Scientist: The target is the DUF465 domain-containing protein from Ferrimonas balearica: MLGEPHDLPHEFPRLANQIDQRTEIDPLFAELSEQYHQIDDEIRRLELAGSPISDQHLQGMKLNRLRLKDQLYDLLTR

The starting nanobody, numbered sequentially along its chain, is: QVQLQESGGGLVQAGGSLRLSCAASGNTDELWLMGWYRQAPGKEREFVAAINIFGSAAYADSVKGRFTISRDNAKNTVYLQMNSLKPEDTAVYYCASIIWKYWGQGTQVTVSS

Predicted structure:
């Protein structure tokens, strides 16, 4: 859905406690989580504004968001 | 594909400074989150610093206040200014495209007491 948030608790609802715990002790996880939220916020802003940038640029941002999500999942599950 | 080339490593006395550079080439979508990791002998590779394309930076606690990461997007180059170096900073430093898991070859930093 256009403009909907994709923050980590919404993507991984059964892992919310592990997200909180890992964020406190793992600086790489904390940084990747922050980057995920920043890129998700920017994608949402662009989609709500009618995306004034090229489709290829927005697709590249979405690809980075997807890879961040996968890395965060891997870190949460080992 | 992305290629990463580190430079600027060397031997320095404790309290000294070094500036590492990482020249990146390739797909700019893969340069969104750049950073530095380091690996000392017998230890696992650890996160040092990261900087996104907007200039927002983060640091491991062990280097905060001593190291500064920066980037020049026109040159696709990332820098690590390392001040107040300590012997425990001795390691191979790797430039990384963090999201895409691309690594440079590494550059040795040796801090003597």
């Amino acid at each position: 859905m256009l403009g909907e948030p994709h923050d980590l608790p919404h993507e991984f609802p059964r892992l919310a406690n592990q997200i909180d715990q890992r964020t406190e002790i793992d600086p790489l996880f904390a940084e990747l989580s922050e980057q995920y939220h920043q890129i998700d916020d920017e994608i949402r802003r662009l989609e709500l504004a009618g995306s004034p940038i090229s489709d290829q640029h927005l697709q590249g941002m979405k690809l980075n968001r997807l890879r961040l999500k996968d890395q965060l999942y891997d870190l949460l599950t080992r | 594909q992305v290629q990463l080339q580190e430079s600027g490593g060397g031997l320095v006395q404790a309290g000294g400074s070094l500036r590492l550079s990482c020249a990146a080439s390739g797909n700019t979508d893969e340069l969104w989150l750049m950073g530095w990791y380091r690996q000392a002998p017998g230890k696992e590779r650890e996160f040092v610093a990261a900087i996104n394309i907007f200039g927002s930076a983060a640091y491991a606690d062990s280097v905060k206040g001593r190291f500064t990461i920066s980037r020049d997007n026109a040159k696709n180059t990332v820098y690590l200014q390392m001040n107040s170096l300590k012997p425990e900073d001795t390691a191979v430093y790797y430039c990384a495209s963090i999201i895409w898991k691309y690594w440079g070859q590494g550059t040795q930093v040796t801090v003597s007491s």

Colleague: All structures and outcomes here are computed predictions, and real binding may differ.

Scientist: What does Trp32→Gly in the nanobody's CDR1 do?

Colleague: Predicted binding is far weaker. Trp32 rests against the target's Ile39, Met61 and Asn64, and with glycine the binder cannot be placed reliably. Removing the ring probably leaves a hydrophobic patch uncovered.

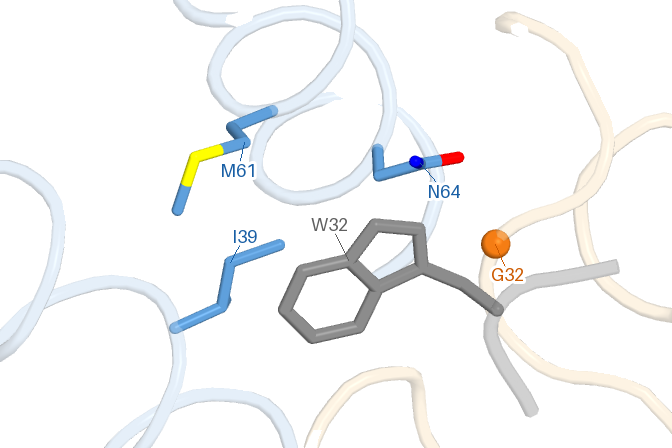
Trp32→Gly beside target Ile39, Met61 and Asn64, with the old side chain gray, the new residue orange and the target's residues blue. These views use one predicted model apiece and draw its polar contacts as dashes; the text goes by what most predictions agree on, which may be fewer bonds.

Scientist: How about Trp32→Leu together with Trp100→Glu in CDR3?

Colleague: The pair is predicted to bind far more weakly, with no dependable pose. Leucine is hydrophobic but smaller than Trp32. Glutamate replaces a ring that lies against target Leu63 and Arg67 and hydrogen-bonds to Asn64. Either edit could be responsible.

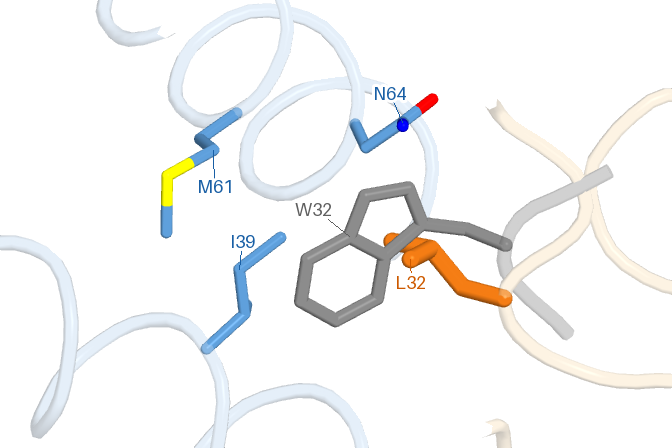
Trp32→Leu with target Ile39, Met61 and Asn64.

Scientist: And Ile99→Gly, in CDR3?

Colleague: Predicted binding becomes much weaker. Ile99 nestles among target Asn64, Arg67 and Leu68, and its backbone hydrogen-bonds to Gln71. The variant's placement is uncertain, but glycine plausibly leaves a gap and loosens the loop.

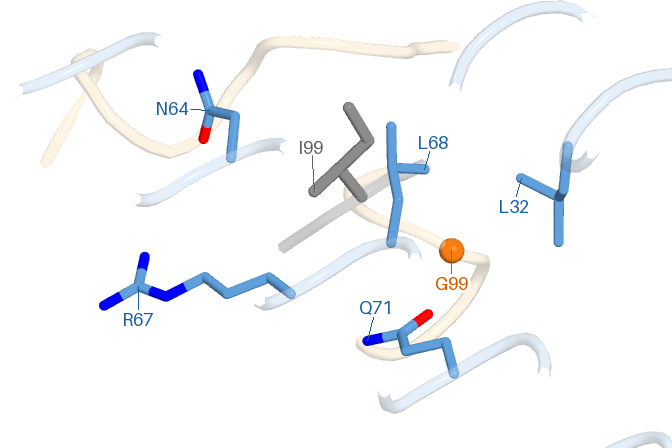
Ile99→Gly with target Leu32, Asn64, Arg67, Leu68 and Gln71.

Scientist: What about Trp100→Glu alone?

Colleague: It is predicted to bind more weakly, with no reliable pose. Glutamate might seem a partner for the target's Arg67, but it cannot supply the ring's broad surface or its hydrogen-bond donor. The loss is smaller than with both edits, suggesting that Leu32 also carries a cost.

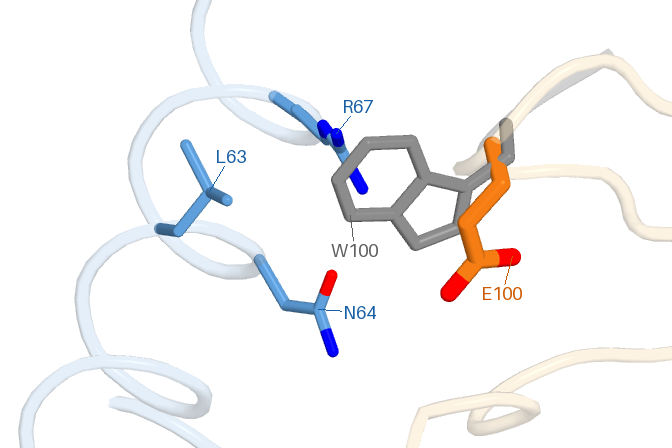
Trp100→Glu with target Leu63, Asn64 and Arg67.

Scientist: The next round is Ile98→Thr, also in CDR3.

Colleague: Predicted binding is far weaker, and the arrangement is unresolved. Ile98 only grazes target Leu28, Leu32 and Gln71, so its contacts hardly explain this. It may help shape the loop.

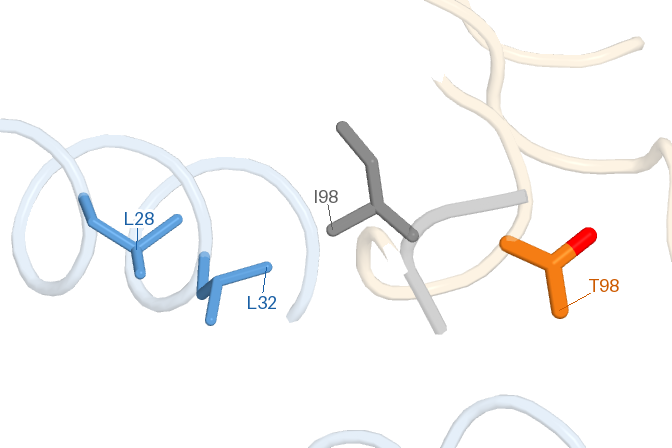
Ile98→Thr with target Leu28 and Leu32.

Scientist: How does Ile99→Trp fare?

Colleague: That variant is predicted to bind much more weakly. No trustworthy pose emerges, but the space isoleucine fills among target Asn64, Arg67 and Leu68 may be too tight for a large ring.

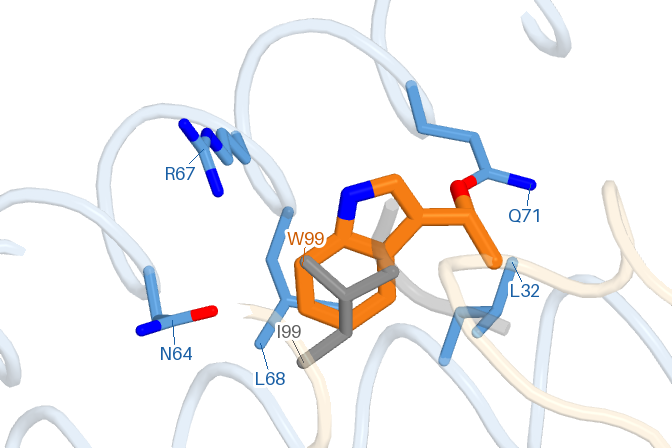
Ile99→Trp with target Leu32, Asn64, Arg67, Leu68 and Gln71.

Scientist: Suppose Asn52→Thr in CDR2 comes with Ile98→Leu.

Colleague: Together they give far weaker predicted binding and an uncertain pose. Asn52 hydrogen-bonds to target Gln35 and Gln38, which the shorter threonine may not reach. Leucine branches differently and could disturb CDR3. The two effects cannot be separated.

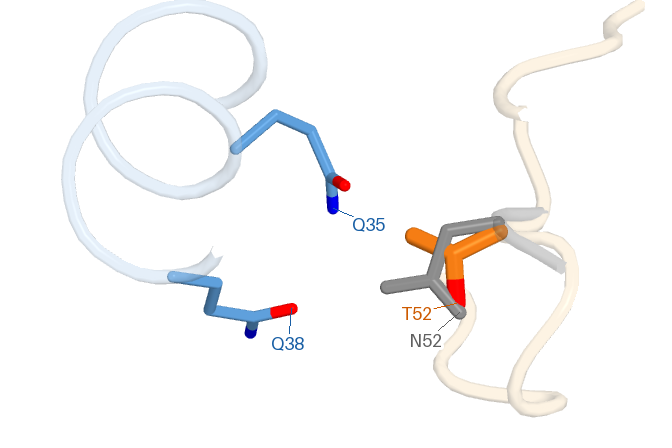
Asn52→Thr with target Gln35 and Gln38, the variant overlaid on the earlier design's pose.

Scientist: What happens with Ile99→Val?

Colleague: Predicted binding is weaker, though less drastically than with glycine or tryptophan. The pose is again doubtful. Valine keeps the branching but is a carbon short, so the space by the target's Leu68 seems to suit isoleucine's size closely.

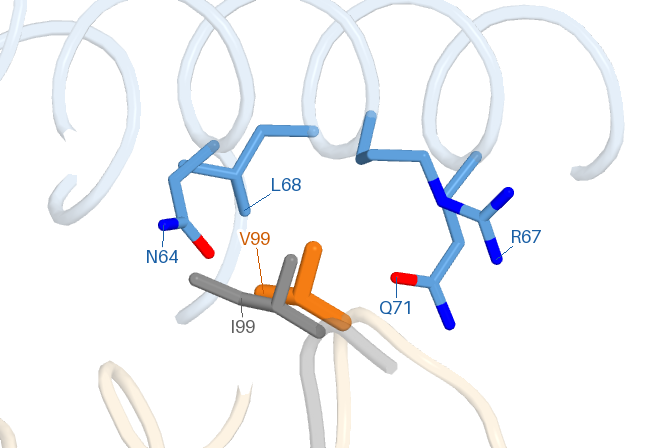
Ile99→Val with target Asn64, Arg67, Leu68 and Gln71.

Scientist: And Ala58→Thr, in CDR2?

Colleague: Predicted binding is about the same. Threonine sits against target Glu31 as alanine does, without adding a hydrogen bond, while the binder's Trp32 loses touch with Met61. The starting nanobody remains the best design so far.

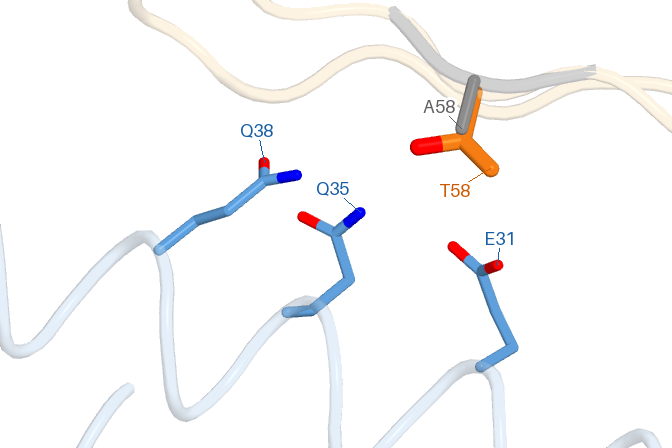
Ala58→Thr with target Glu31, Gln35 and Gln38, the old binder overlaid on the new pose.

Scientist: What does Leu33→Ser do in CDR1?

Colleague: The design is predicted to bind more weakly, and its position becomes unclear. Leu33 leans on target Gln35, and a small polar serine probably offers too little surface there.

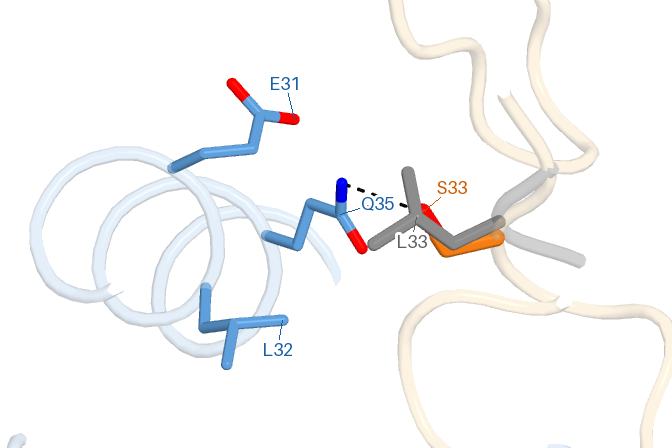
Leu33→Ser with target Glu31, Leu32 and Gln35.

Scientist: How about Asp29→Tyr in CDR1 with Trp100→Phe?

Colleague: This pair is predicted to bind more tightly and becomes the best design so far. Tyr29 keeps the backbone hydrogen bond to target Asn64, meets His57 and Gly60, and hydrogen-bonds to His57. Phe100 still covers Leu63 and Arg67 but cannot hydrogen-bond to Asn64. Elsewhere, the binder's Leu33 reaches Glu31 and its Trp32 leaves Asn64. Tyrosine's extra reach could explain the gain, but this round isolates neither edit.

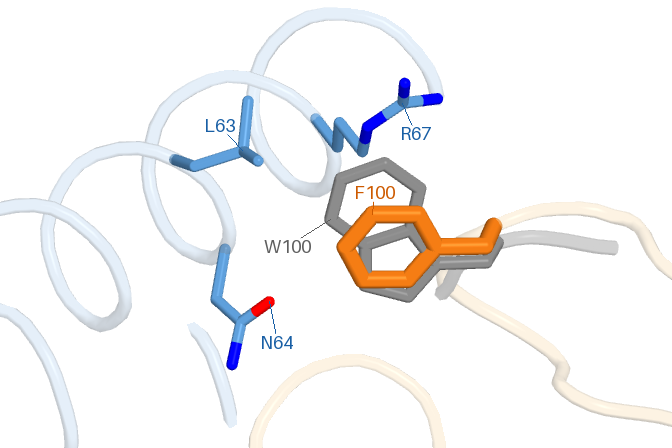
Trp100→Phe with target Leu63, Asn64 and Arg67.

Scientist: On that design, what does Ala58→Gly do?

Colleague: Predicted binding is stronger, so Gly58 is carried forward. It only brushes target Glu31, yet other contacts shift. The binder's Tyr29 trades His57 for Leu63, its Trp32 meets Gln35 and Asn64, and its Leu33 leaves Glu31. Losing the methyl may let the nanobody settle differently, though the contacts give no clear explanation.

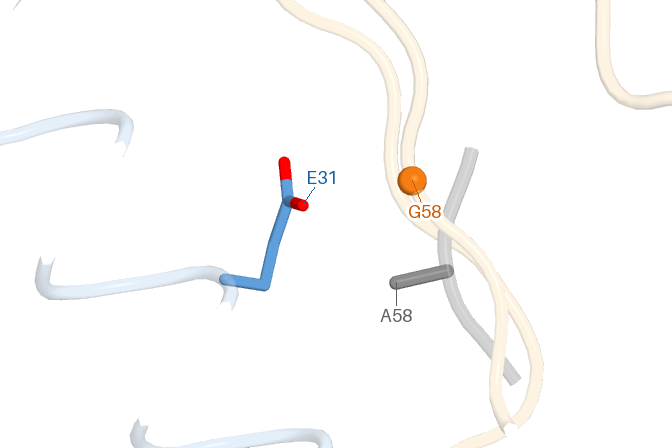
Ala58→Gly with target Glu31.

Scientist: Next comes Lys101→Ile, in CDR3.

Colleague: It leaves predicted binding essentially unchanged. Lysine lies along target Gln71, whereas isoleucine scarcely reaches it, so neither that contact nor the charge seems crucial. Lys101 stays.

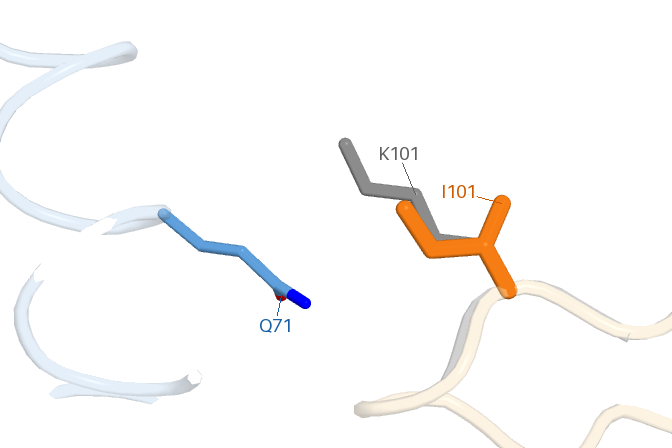
Lys101→Ile with target Gln71.

Scientist: And Phe100→Trp, restoring the original residue?

Colleague: It is predicted to bind more tightly, making this the best design so far. Tryptophan keeps the contacts with target Leu63 and Arg67, and its ring NH can again hydrogen-bond to Asn64. In CDR2, Phe54 now meets target Glu42 and the Ser56 backbone hydrogen-bonds to Gln35. The binder's Trp32 gains Met61 and loses Asn64, while its Tyr29 leaves Leu63. This suggests that Tyr29 drove the earlier pair's gain.

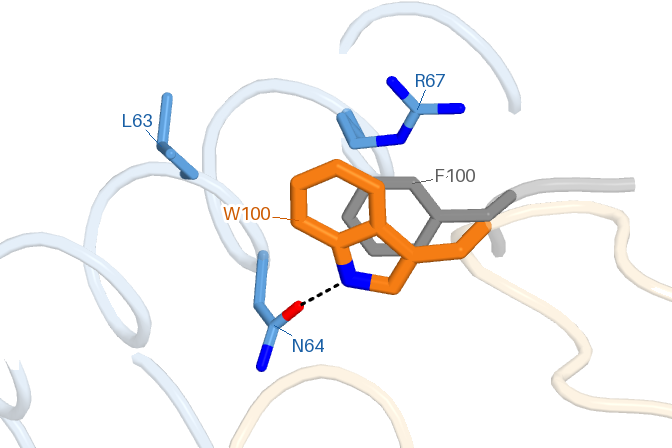
Phe100→Trp with target Leu63, Asn64 and Arg67.

Scientist: What about Leu33→Asn?

Colleague: Predicted binding is far weaker. Asparagine still touches target Gln35 and even adds a hydrogen bond to Glu31, but the binder loses Phe54's contact with Glu42 and Ser56's backbone bond to Gln35. Burying a polar group costs it its contact with water, which a new hydrogen bond may not repay.

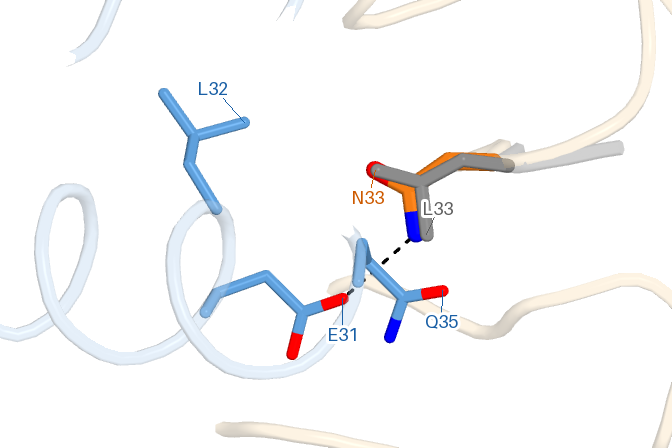
Leu33→Asn with target Glu31, Leu32 and Gln35.

Scientist: How do Leu33→Thr and Asn52→Gln do together?

Colleague: They are predicted to bind much more weakly, without a credible pose. Threonine puts a smaller, more polar group by target Gln35, and the longer glutamine may misalign the hydrogen bonds to Gln35 and Gln38. Either or both could matter.

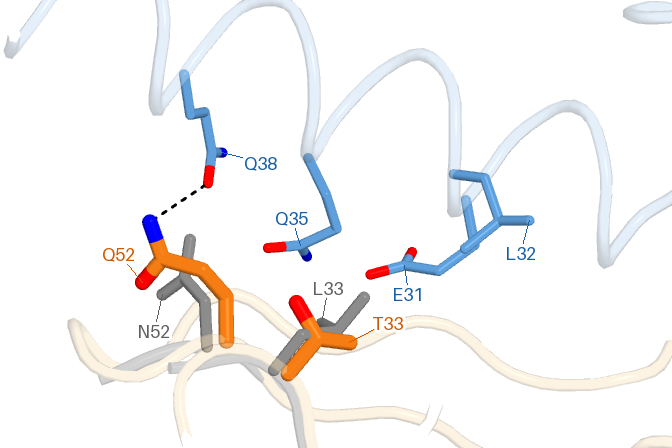
Asn52→Gln and Leu33→Thr with target Glu31, Leu32, Gln35 and Gln38.

Scientist: And Trp100→Tyr?

Colleague: Predicted binding holds about level, so Trp100 stays. Tyrosine keeps the hydrogen bond to target Asn64 and the contact with Arg67, but loses Leu63. The binder's Tyr29 regains His57 and its Ile98 backbone bonds to Gln71. Meanwhile, its Phe54 leaves Glu42, and the backbone bonds from Ser56 to Gln35 and Ile99 to Arg67 disappear. An aromatic ring that can hydrogen-bond seems to be what suits this spot.

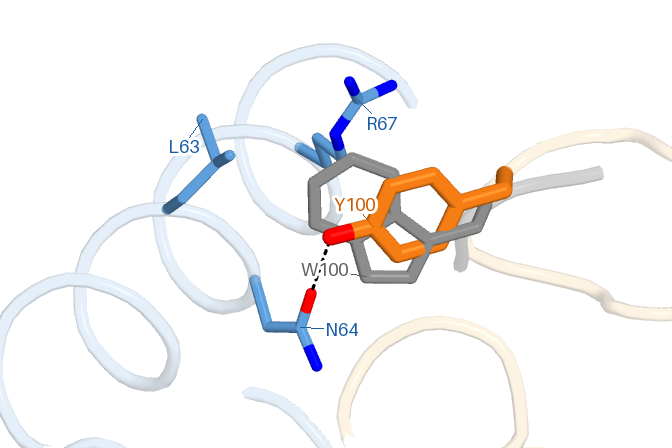
Trp100→Tyr with target Leu63, Asn64 and Arg67.

Scientist: What happens with Leu33→Pro plus Ser56→Ala?

Colleague: Far weaker binding is predicted, and the pose is unreliable. Proline could distort CDR1 beside target Gln35, while alanine lacks the hydroxyl with which Ser56 hydrogen-bonds to Gln38. Neither is isolated here.

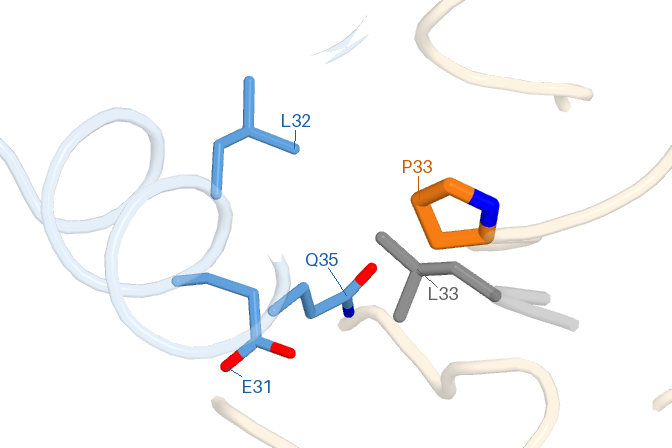
Leu33→Pro with target Glu31, Leu32 and Gln35.

Scientist: Which design is best overall?

Colleague: The one carrying Asp29→Tyr and Ala58→Gly, with Trp100 restored. It has a confidently modelled interface and is predicted to bind far more tightly than the start: QVQLQESGGGLVQAGGSLRLSCAASGNTYELWLMGWYRQAPGKEREFVAAINIFGSAGYADSVKGRFTISRDNAKNTVYLQMNSLKPEDTAVYYCASIIWKYWGQGTQVTVSS

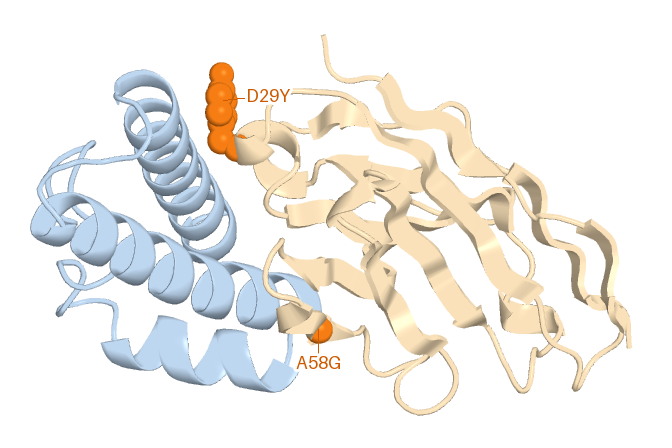
The final complex, with the target pale blue, the binder pale orange and the side chains that differ from the start as orange spheres.

Scientist: So what does this target want from a binder?

Colleague: The predictions favor well-fitted hydrophobic side chains against its helices. On the binder, that means a large ring at 32 over target Ile39 and Met61, leucine at 33 against Gln35, and isoleucine at 99 among Asn64, Arg67 and Leu68. Position 100 favors tryptophan or tyrosine, lying against Arg67 and hydrogen-bonding to Asn64.

They also favor glycine at 58 and, probably, tyrosine at 29 near target Gly60. The binder's Asn52 and Ser56 supply hydrogen bonds to Gln35 and Gln38, though neither is tested alone, and its framework Phe47 covers Pro27, Leu28 and Glu31. Position 101 looks more tolerant.

The predictions argue against shrinking Trp32, resizing Ile99, putting glutamate at 100, or placing polar side chains at 33 or 98.